# Changing a minibinder against a DUF882 protein

The target is a DUF882 domain-containing protein from Roseibium sp. RKSG952. Its site combines largely nonpolar helical surfaces with loops bearing polar and aromatic side chains.

Target sequence: MNRRDLLKGLVCSATGLIVPSFVSAGTLLSDIPLRLYNAHTKERYDIELFVNGGWNKAALLVCDWMMRDWRQTETVQCDRQLYAAMYVVQRHFSADSPIIVNSGYRSSTTNENLRKRALKKTGGKITLEVPAVNSLHIKGKALDFEIKGVSNKALAKKVKELEFGGVGRYPGFVHMDTGRVRQWGLPV

Starting binder, 68 residues: MLEKIKKEARKRGLSSLNAILALLAVDEGFKRGKSPEEILKEQRELFEDEEDFEKFKELFNIVLKERQ

This is the structural model for those sequences.
Amino acid sequence: MNRRDLLKGLVCSATGLIVPSFVSAGTLLSDIPLRLYNAHTKERYDIELFVNGGWNKAALLVCDWMMRDWRQTETVQCDRQLYAAMYVVQRHFSADSPIIVNSGYRSSTTNENLRKRALKKTGGKITLEVPAVNSLHIKGKALDFEIKGVSNKALAKKVKELEFGGVGRYPGFVHMDTGRVRQWGLPV
Amino acid sequence: MLEKIKKEARKRGLSSLNAILALLAVDEGFKRGKSPEEILKEQRELFEDEEDFEKFKELFNIVLKERQ
């Protein structure tokens, strides 16, 4: 009745040294921070999100800051389930490997501007690179990310297996959201 | 046990994430000597919808019974 049983369930699809550290009960790894690096702002935080069996309210606000629309300097309360999902995914691959945040919350203004730019580039064609009008990024329910040292194919495969929500594999990142379970993009 | 708890979560319309979170919360809370009530209170922050939290409490109680 300890963390090792839970971590065994989380590590069943992964191999190597990264995951065994999660099965050790009562170690420093039991209170591992959520490690975030924002690729655009260059901000880096080790966030004590899950400590002593509880979810830290102040830490969740730091996550909101890290996930902000950096183009508009706009912060919203993102879906707390998304942060828990990020925590679980990070612990699966490595306690030390940061989540590289490529895109979190997008204001409707930012999403529209990105969509217009992509459509100009594609000649008006709706392709994978064109943001959706009703993107879950606008609702604070989606993350485009990488994990240092983990291929995007391996990352997307694991997120898909976890069934937390939607997963899309792109050439340079993986999309994860807390919407309905679904997949798209490059093969995983 | 994880697969059993995932099935119970799906019955309630909860994601597989919530099965993992229920297991994690019980294990970490008991390790620290917390009461079930205290453990549940600390999970409230992850739920925007009260109905989803009520369903999570049901799932949490199933984990408690399996651990006894």
């Amino acid at each position: 009745m300890n963390r090792r049983d839970l971590l065994k369930g989380l590590v069943c699809s992964a191999t190597g040294l990264i995951v065994p550290s999660f099965v050790s009960a009562g170690t420093l790894l039991s209170d591992i921070p959520l490690r975030l690096y924002n690729a655009h702002t260059k901000e880096r935080y080790d966030i004590e999100l899950f400590v002593n069996g509880g979810w830290n309210k102040a830490a969740l606000l730091v996550c909101d800051w890290m996930m902000r629309d950096w183009r508009q300097t706009e912060t919203v309360q993102c879906d707390r389930q998304l942060y828990a999902a990020m925590y679980v995914v990070q612990r699966h691959f490595s306690a030390d490997s940061p989540i590289i945040v490529n895109s979190g919350y997008r204001s409707s203004t930012t999403n529209e501007n990105l969509r217009k730019r992509a459509l100009k580039k594609t000649g008006g064609k709706i392709t994978l690179e064109v943001p959706a009008v009703n993107s879950l990024h606008i609702k604070g329910k989606a993350l485009d990310f990488e994990i240092k040292g983990v291929s995007n194919k391996a990352l997307a495969k694991k997120v898909k297996e976890l069934e937390f929500g939607g997963v899309g594999r792109y050439p340079g990142f993986v999309h994860m959201d807390t919407g309905r379970v679904r997949q798209w993009g490059l093969p995983v | 046990m994880l697969e059993k708890i995932k099935k119970e979560a799906r019955k309630r319309g909860l994601s597989s994430l919530n099965a993992i979170l229920a297991l994690l919360a019980v294990d970490e809370g008991f390790k620290r000597g917390k009461s079930p009530e205290e453990i549940l209170k600390e999970q409230r922050e992850l739920f925007e919808d009260e109905e989803d939290f009520e369903k999570f409490k049901e799932l949490f109680n199933i984990v408690l019974k399996e651990r006894q």

All structures are computed, and each effect comes from comparing predicted interfaces rather than from measurement. Every mutant is built on, and judged against, the best design so far, called the working design.

## E48K

In the E48K mutant, the predicted bond with the target is stronger than in the starting binder. Neither glutamate nor lysine at this loop position makes steady contact with the target, so the contacts do not explain the gain. The change enters the working design.

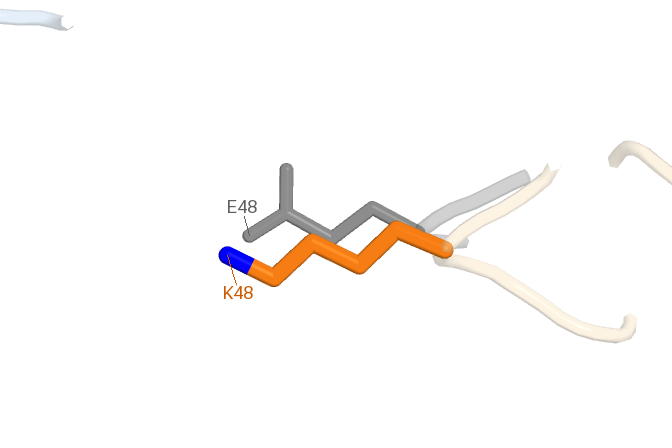
E48K, with the old side chain gray and the new one orange; target residues, blue in close-ups, are too distant to appear here. These views use one predicted model apiece and draw its polar contacts as dashes; only those that persist from model to model count as bonds in the text.

## L17M+I20V

L17M+I20V, in the binder's second helix, is predicted to disfavor binding strongly. Beforehand, binder Leu17 rests against target Gln81, Ala84, Ala85 and Phe164, and binder Ile20 against target Val88 and Phe164. The mutant cannot be placed reliably on the target. Both replacements remain nonpolar, suggesting that shape matters here, but neither can be blamed individually.

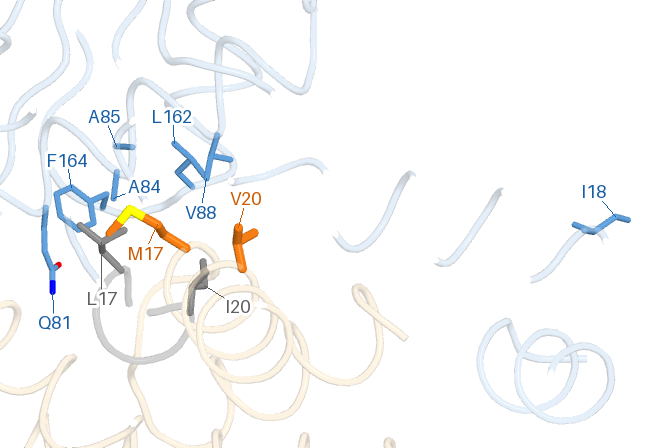
L17M+I20V beside target Ile18, Gln81, Ala84, Ala85, Val88, Leu162 and Phe164.

## R32K

With R32K in place, the target is predicted to be engaged far worse than by the working design. Binder Arg32, in the second helix, hydrogen-bonds to target Ser30 and Asn52. Lysine holds no steady contact, and the binder shifts. Its single amino group probably cannot replace the several hydrogen-bond donors of arginine.

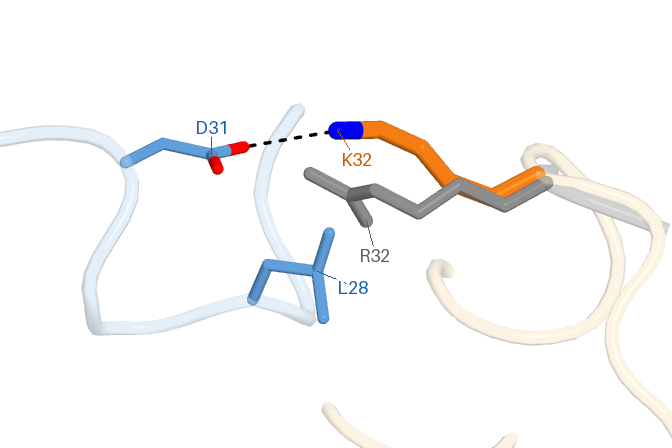
R32K near target Leu28 and Asp31, with the old binder superimposed on the new pose.

## N18Q

For the N18Q mutant, predicted affinity falls sharply. Asn18, in the binder's second helix, hydrogen-bonds to target Gln81; with glutamine, no dependable bound arrangement emerges. The amide survives but sits one methylene farther out, which may spoil the bond's geometry.

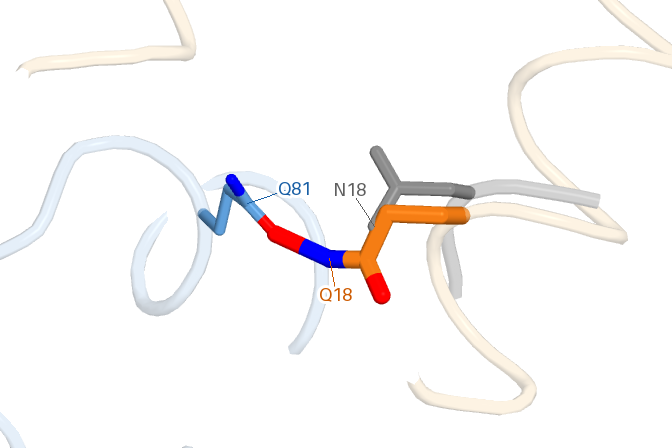
N18Q beside target Gln81.

## E3K

The E3K mutant is expected to bind about as strongly as the working design. Neither side chain at this first-helix position touches the target consistently. A salt bridge from binder Lys6 to target Glu163 disappears at little apparent cost. The change is not kept.

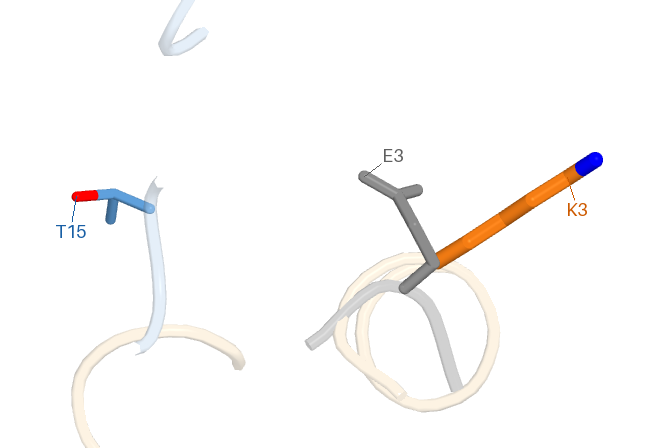
E3K near target Thr15.

## K31A+L46I

K31A+L46I is predicted to favor binding. In the binder's second helix, Lys31 has no steady partner, whereas the small, nonpolar Ala31 lies against target Leu28. In the binder's loop, Ile46 preserves leucine's packing against target Trp55 and Arg80 and its backbone hydrogen bond to Gln81, but loses contact with Ala84.

Among other rearrangements, binder Glu28 gains packing against target Leu28, and binder Leu17 against target Val88. A closer fit around target Leu28 may contribute, although neither change is tested alone. Both join E48K in the working design.

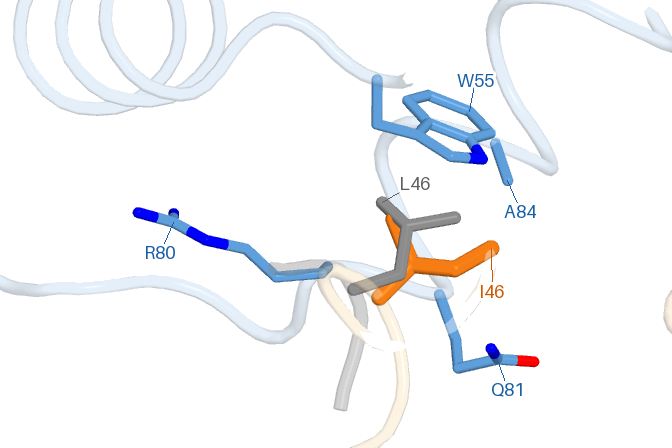
L46I among target Trp55, Arg80, Gln81 and Ala84.

## Q43N

With Q43N in place, modelled engagement of the target is about the same. Glutamine and asparagine at this third-helix position both hydrogen-bond to target Trp55, and the mutant adds a backbone bond from binder Glu42 to that residue. Either amide length seems acceptable, and the working design retains Gln43.

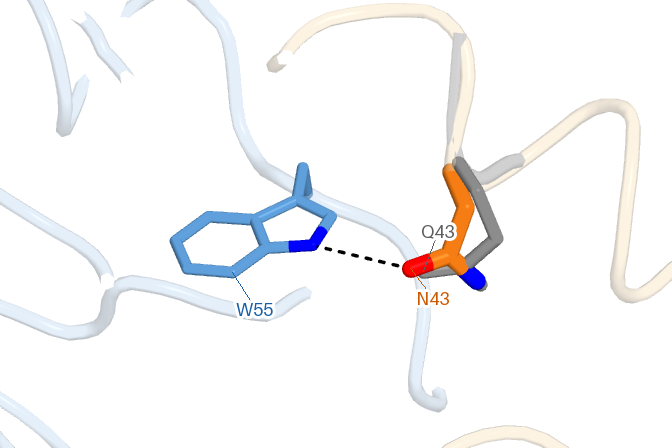
Q43N beside target Trp55.

## E28Q+R32K

For E28Q+R32K, computed affinity drops steeply. Binder Glu28, in the second helix, packs against target Leu28 and Leu29 and hydrogen-bonds to the Leu29 and Ser30 backbone and the Ser30 side chain. Binder Arg32 lies against target Leu28, Asn52 and Gly53, hydrogen-bonds to Ser30 and forms a salt bridge with Asp31.

In the mutant, Gln28 only grazes target Gly26 and Leu29, while Lys32 retains just the contact with target Asn52. Losing this polar network probably explains the drop, but the pair does not reveal each change's share.

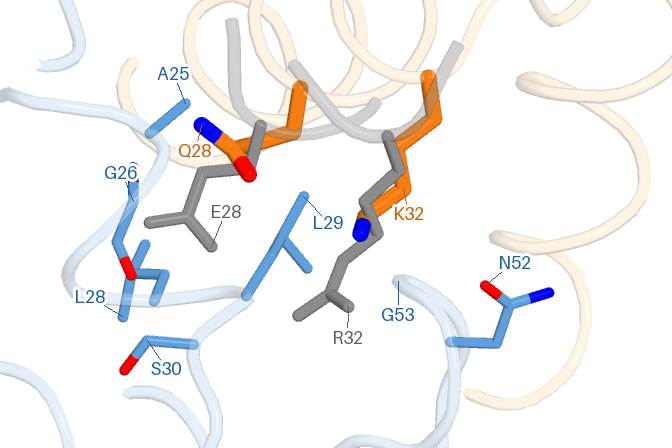
E28Q+R32K near target Gly26, Leu28, Leu29, Ser30, Asn52 and Gly53.

## E28Q

With E28Q alone, the predicted bond with the target is much weaker than in the working design. The binder shifts, and its Gln28 hydrogen-bonds to the backbone of target Thr27 and Leu28 instead of Leu29 and Ser30. Glutamate offers two acceptor oxygens and a negative charge, which apparently suit this target loop better than a neutral amide does.

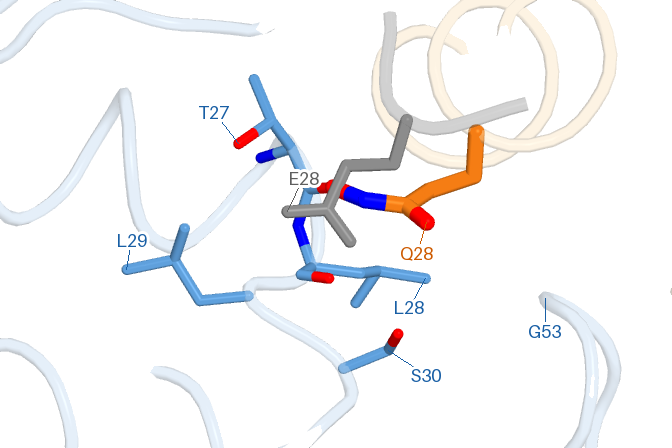
E28Q beside target Thr27, Leu28, Leu29, Ser30 and Gly53.

## R32K alone

R32K, now made in the updated working design, is predicted to disfavor binding heavily. Lysine keeps the salt bridge with target Asp31 and the packing against Leu28 and Gly53, but loses the Ser30 hydrogen bond and the Asn52 contact. Positive charge alone therefore seems insufficient: arginine's broad guanidinium group can serve several partners at once.

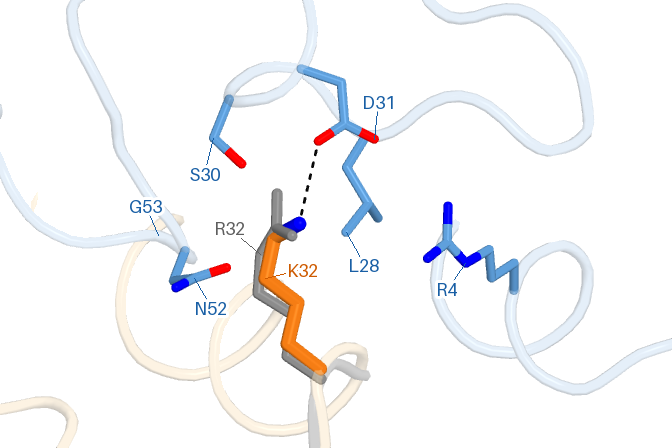
R32K among target Arg4, Leu28, Ser30, Asp31, Asn52 and Gly53.

## E45V

With E45V in place, the binder is expected to engage the target about as well as before. Its loop residue Glu45 touches target Trp55, Lys57 and Leu60, and valine keeps the first two. The carboxylate thus appears to contribute little. The change is not adopted.

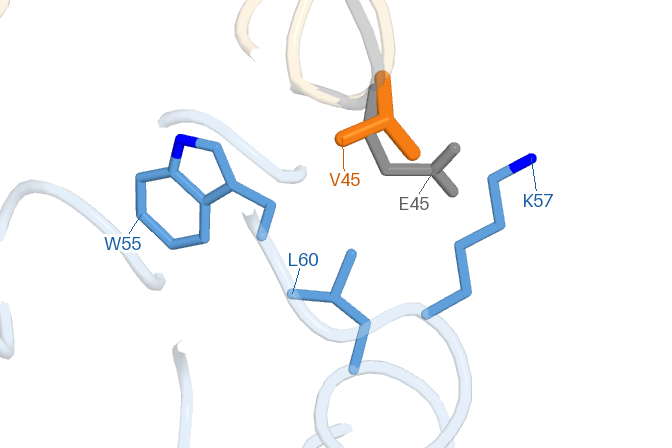
E45V beside target Trp55, Lys57 and Leu60.

## I46K

For the I46K mutant, predicted affinity falls far below that of the working design. The packing against target Trp55 and Arg80 and the backbone bond to Gln81 vanish, and the binder sits differently, with its lysine against target Gly26. A positive charge is plausibly unwelcome in a spot that accommodates leucine or isoleucine and borders an arginine.

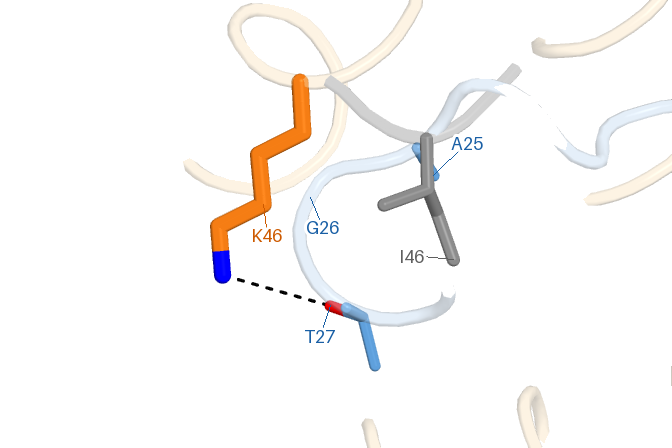
I46K near target Ala25, Gly26 and Thr27, with the old binder superimposed on the new pose.

## E42A

In the E42A mutant, modelled binding is about as strong as in the working design. Glu42, in the binder's third helix, rests on target Gly54; alanine instead makes a backbone-to-backbone hydrogen bond with target Trp55. The long acidic side chain seems dispensable, though it stays in the working design.

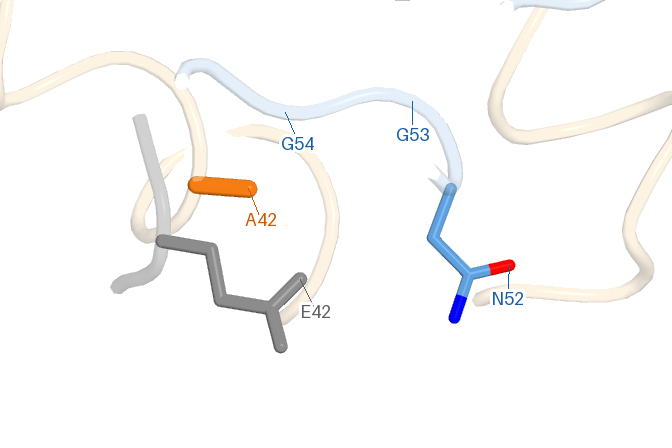
E42A near target Asn52, Gly53 and Gly54.

## L23I

L23I has a roughly neutral predicted influence on binding and is not kept. Both isomers at this second-helix position touch target Thr15, so the position of the branch appears unimportant. Binder Leu17 loses target Val88, and binder Leu24 loses target Leu17, suggesting that neither contact is essential.

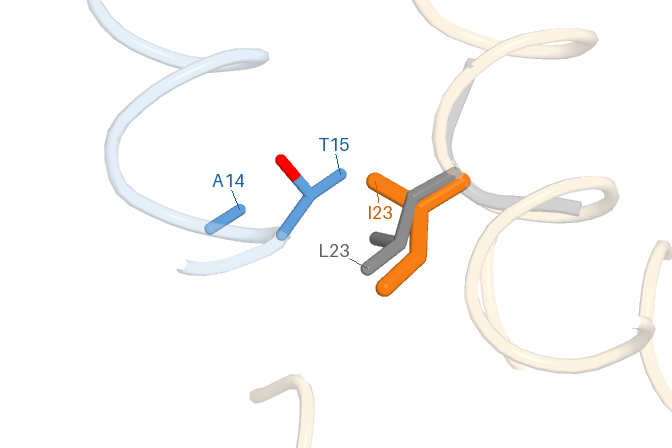
L23I beside target Ala14 and Thr15.

## K48E

With K48E in place, predicted engagement stays about level. Again, neither residue has a steady target partner. Since this reverses E48K without a clear penalty, the earlier gain is uncertain or may depend on the surrounding sequence. The working design keeps Lys48.

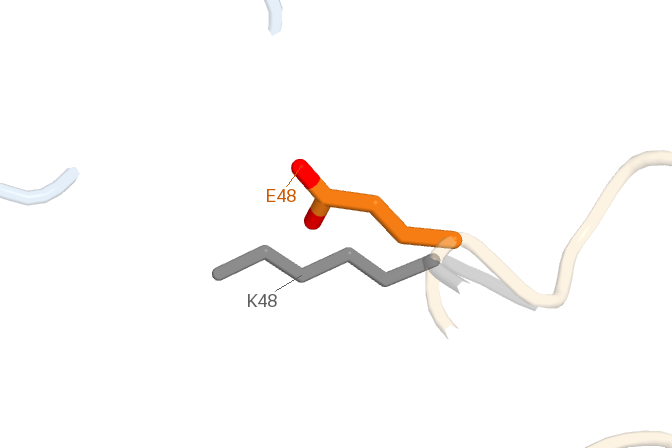
K48E, with no target residue near enough to be drawn.

## The final design and what the target wants

The best design is K31A+L46I+E48K. Its interface is modelled with confidence, and its predicted binding is far better than that of the starting binder.

Final sequence: MLEKIKKEARKRGLSSLNAILALLAVDEGFARGKSPEEILKEQREIFKDEEDFEKFKELFNIVLKERQ

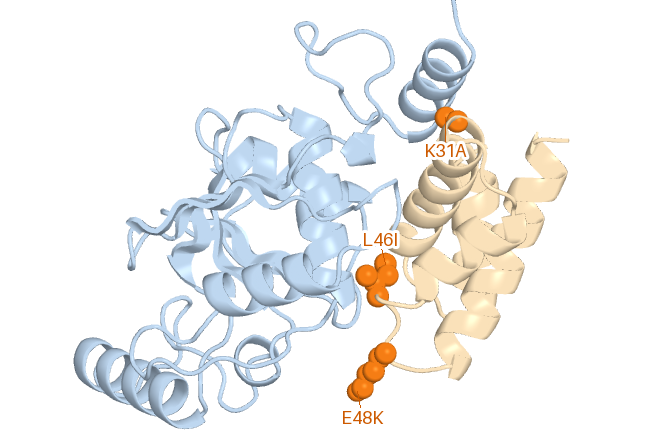
The final complex, with the target pale blue, the binder pale orange and the side chains changed by K31A+L46I+E48K as orange spheres.

The predictions favor a binder that holds three parts of this target. At the helical patch around target Ala84 and neighboring Phe164, they favor the binder's branched, nonpolar Leu17 and Ile20, with the short amide of Asn18 reaching target Gln81. At the target loop from Leu28 to Asp31, they favor the carboxylate of binder Glu28 and the guanidinium of binder Arg32. Beside target Trp55 and Arg80, they favor an aliphatic residue at binder position 46, the best combination tried being Ile46 with Ala31.

Binder positions 3, 23, 42, 43 and 45 tolerate the replacements tried, and the preference at 48 is unsettled. The predictions argue against lysine at 46, and also against the seemingly conservative N18Q, E28Q, R32K and L17M+I20V, where a similar side chain appears unable to reproduce the original fit.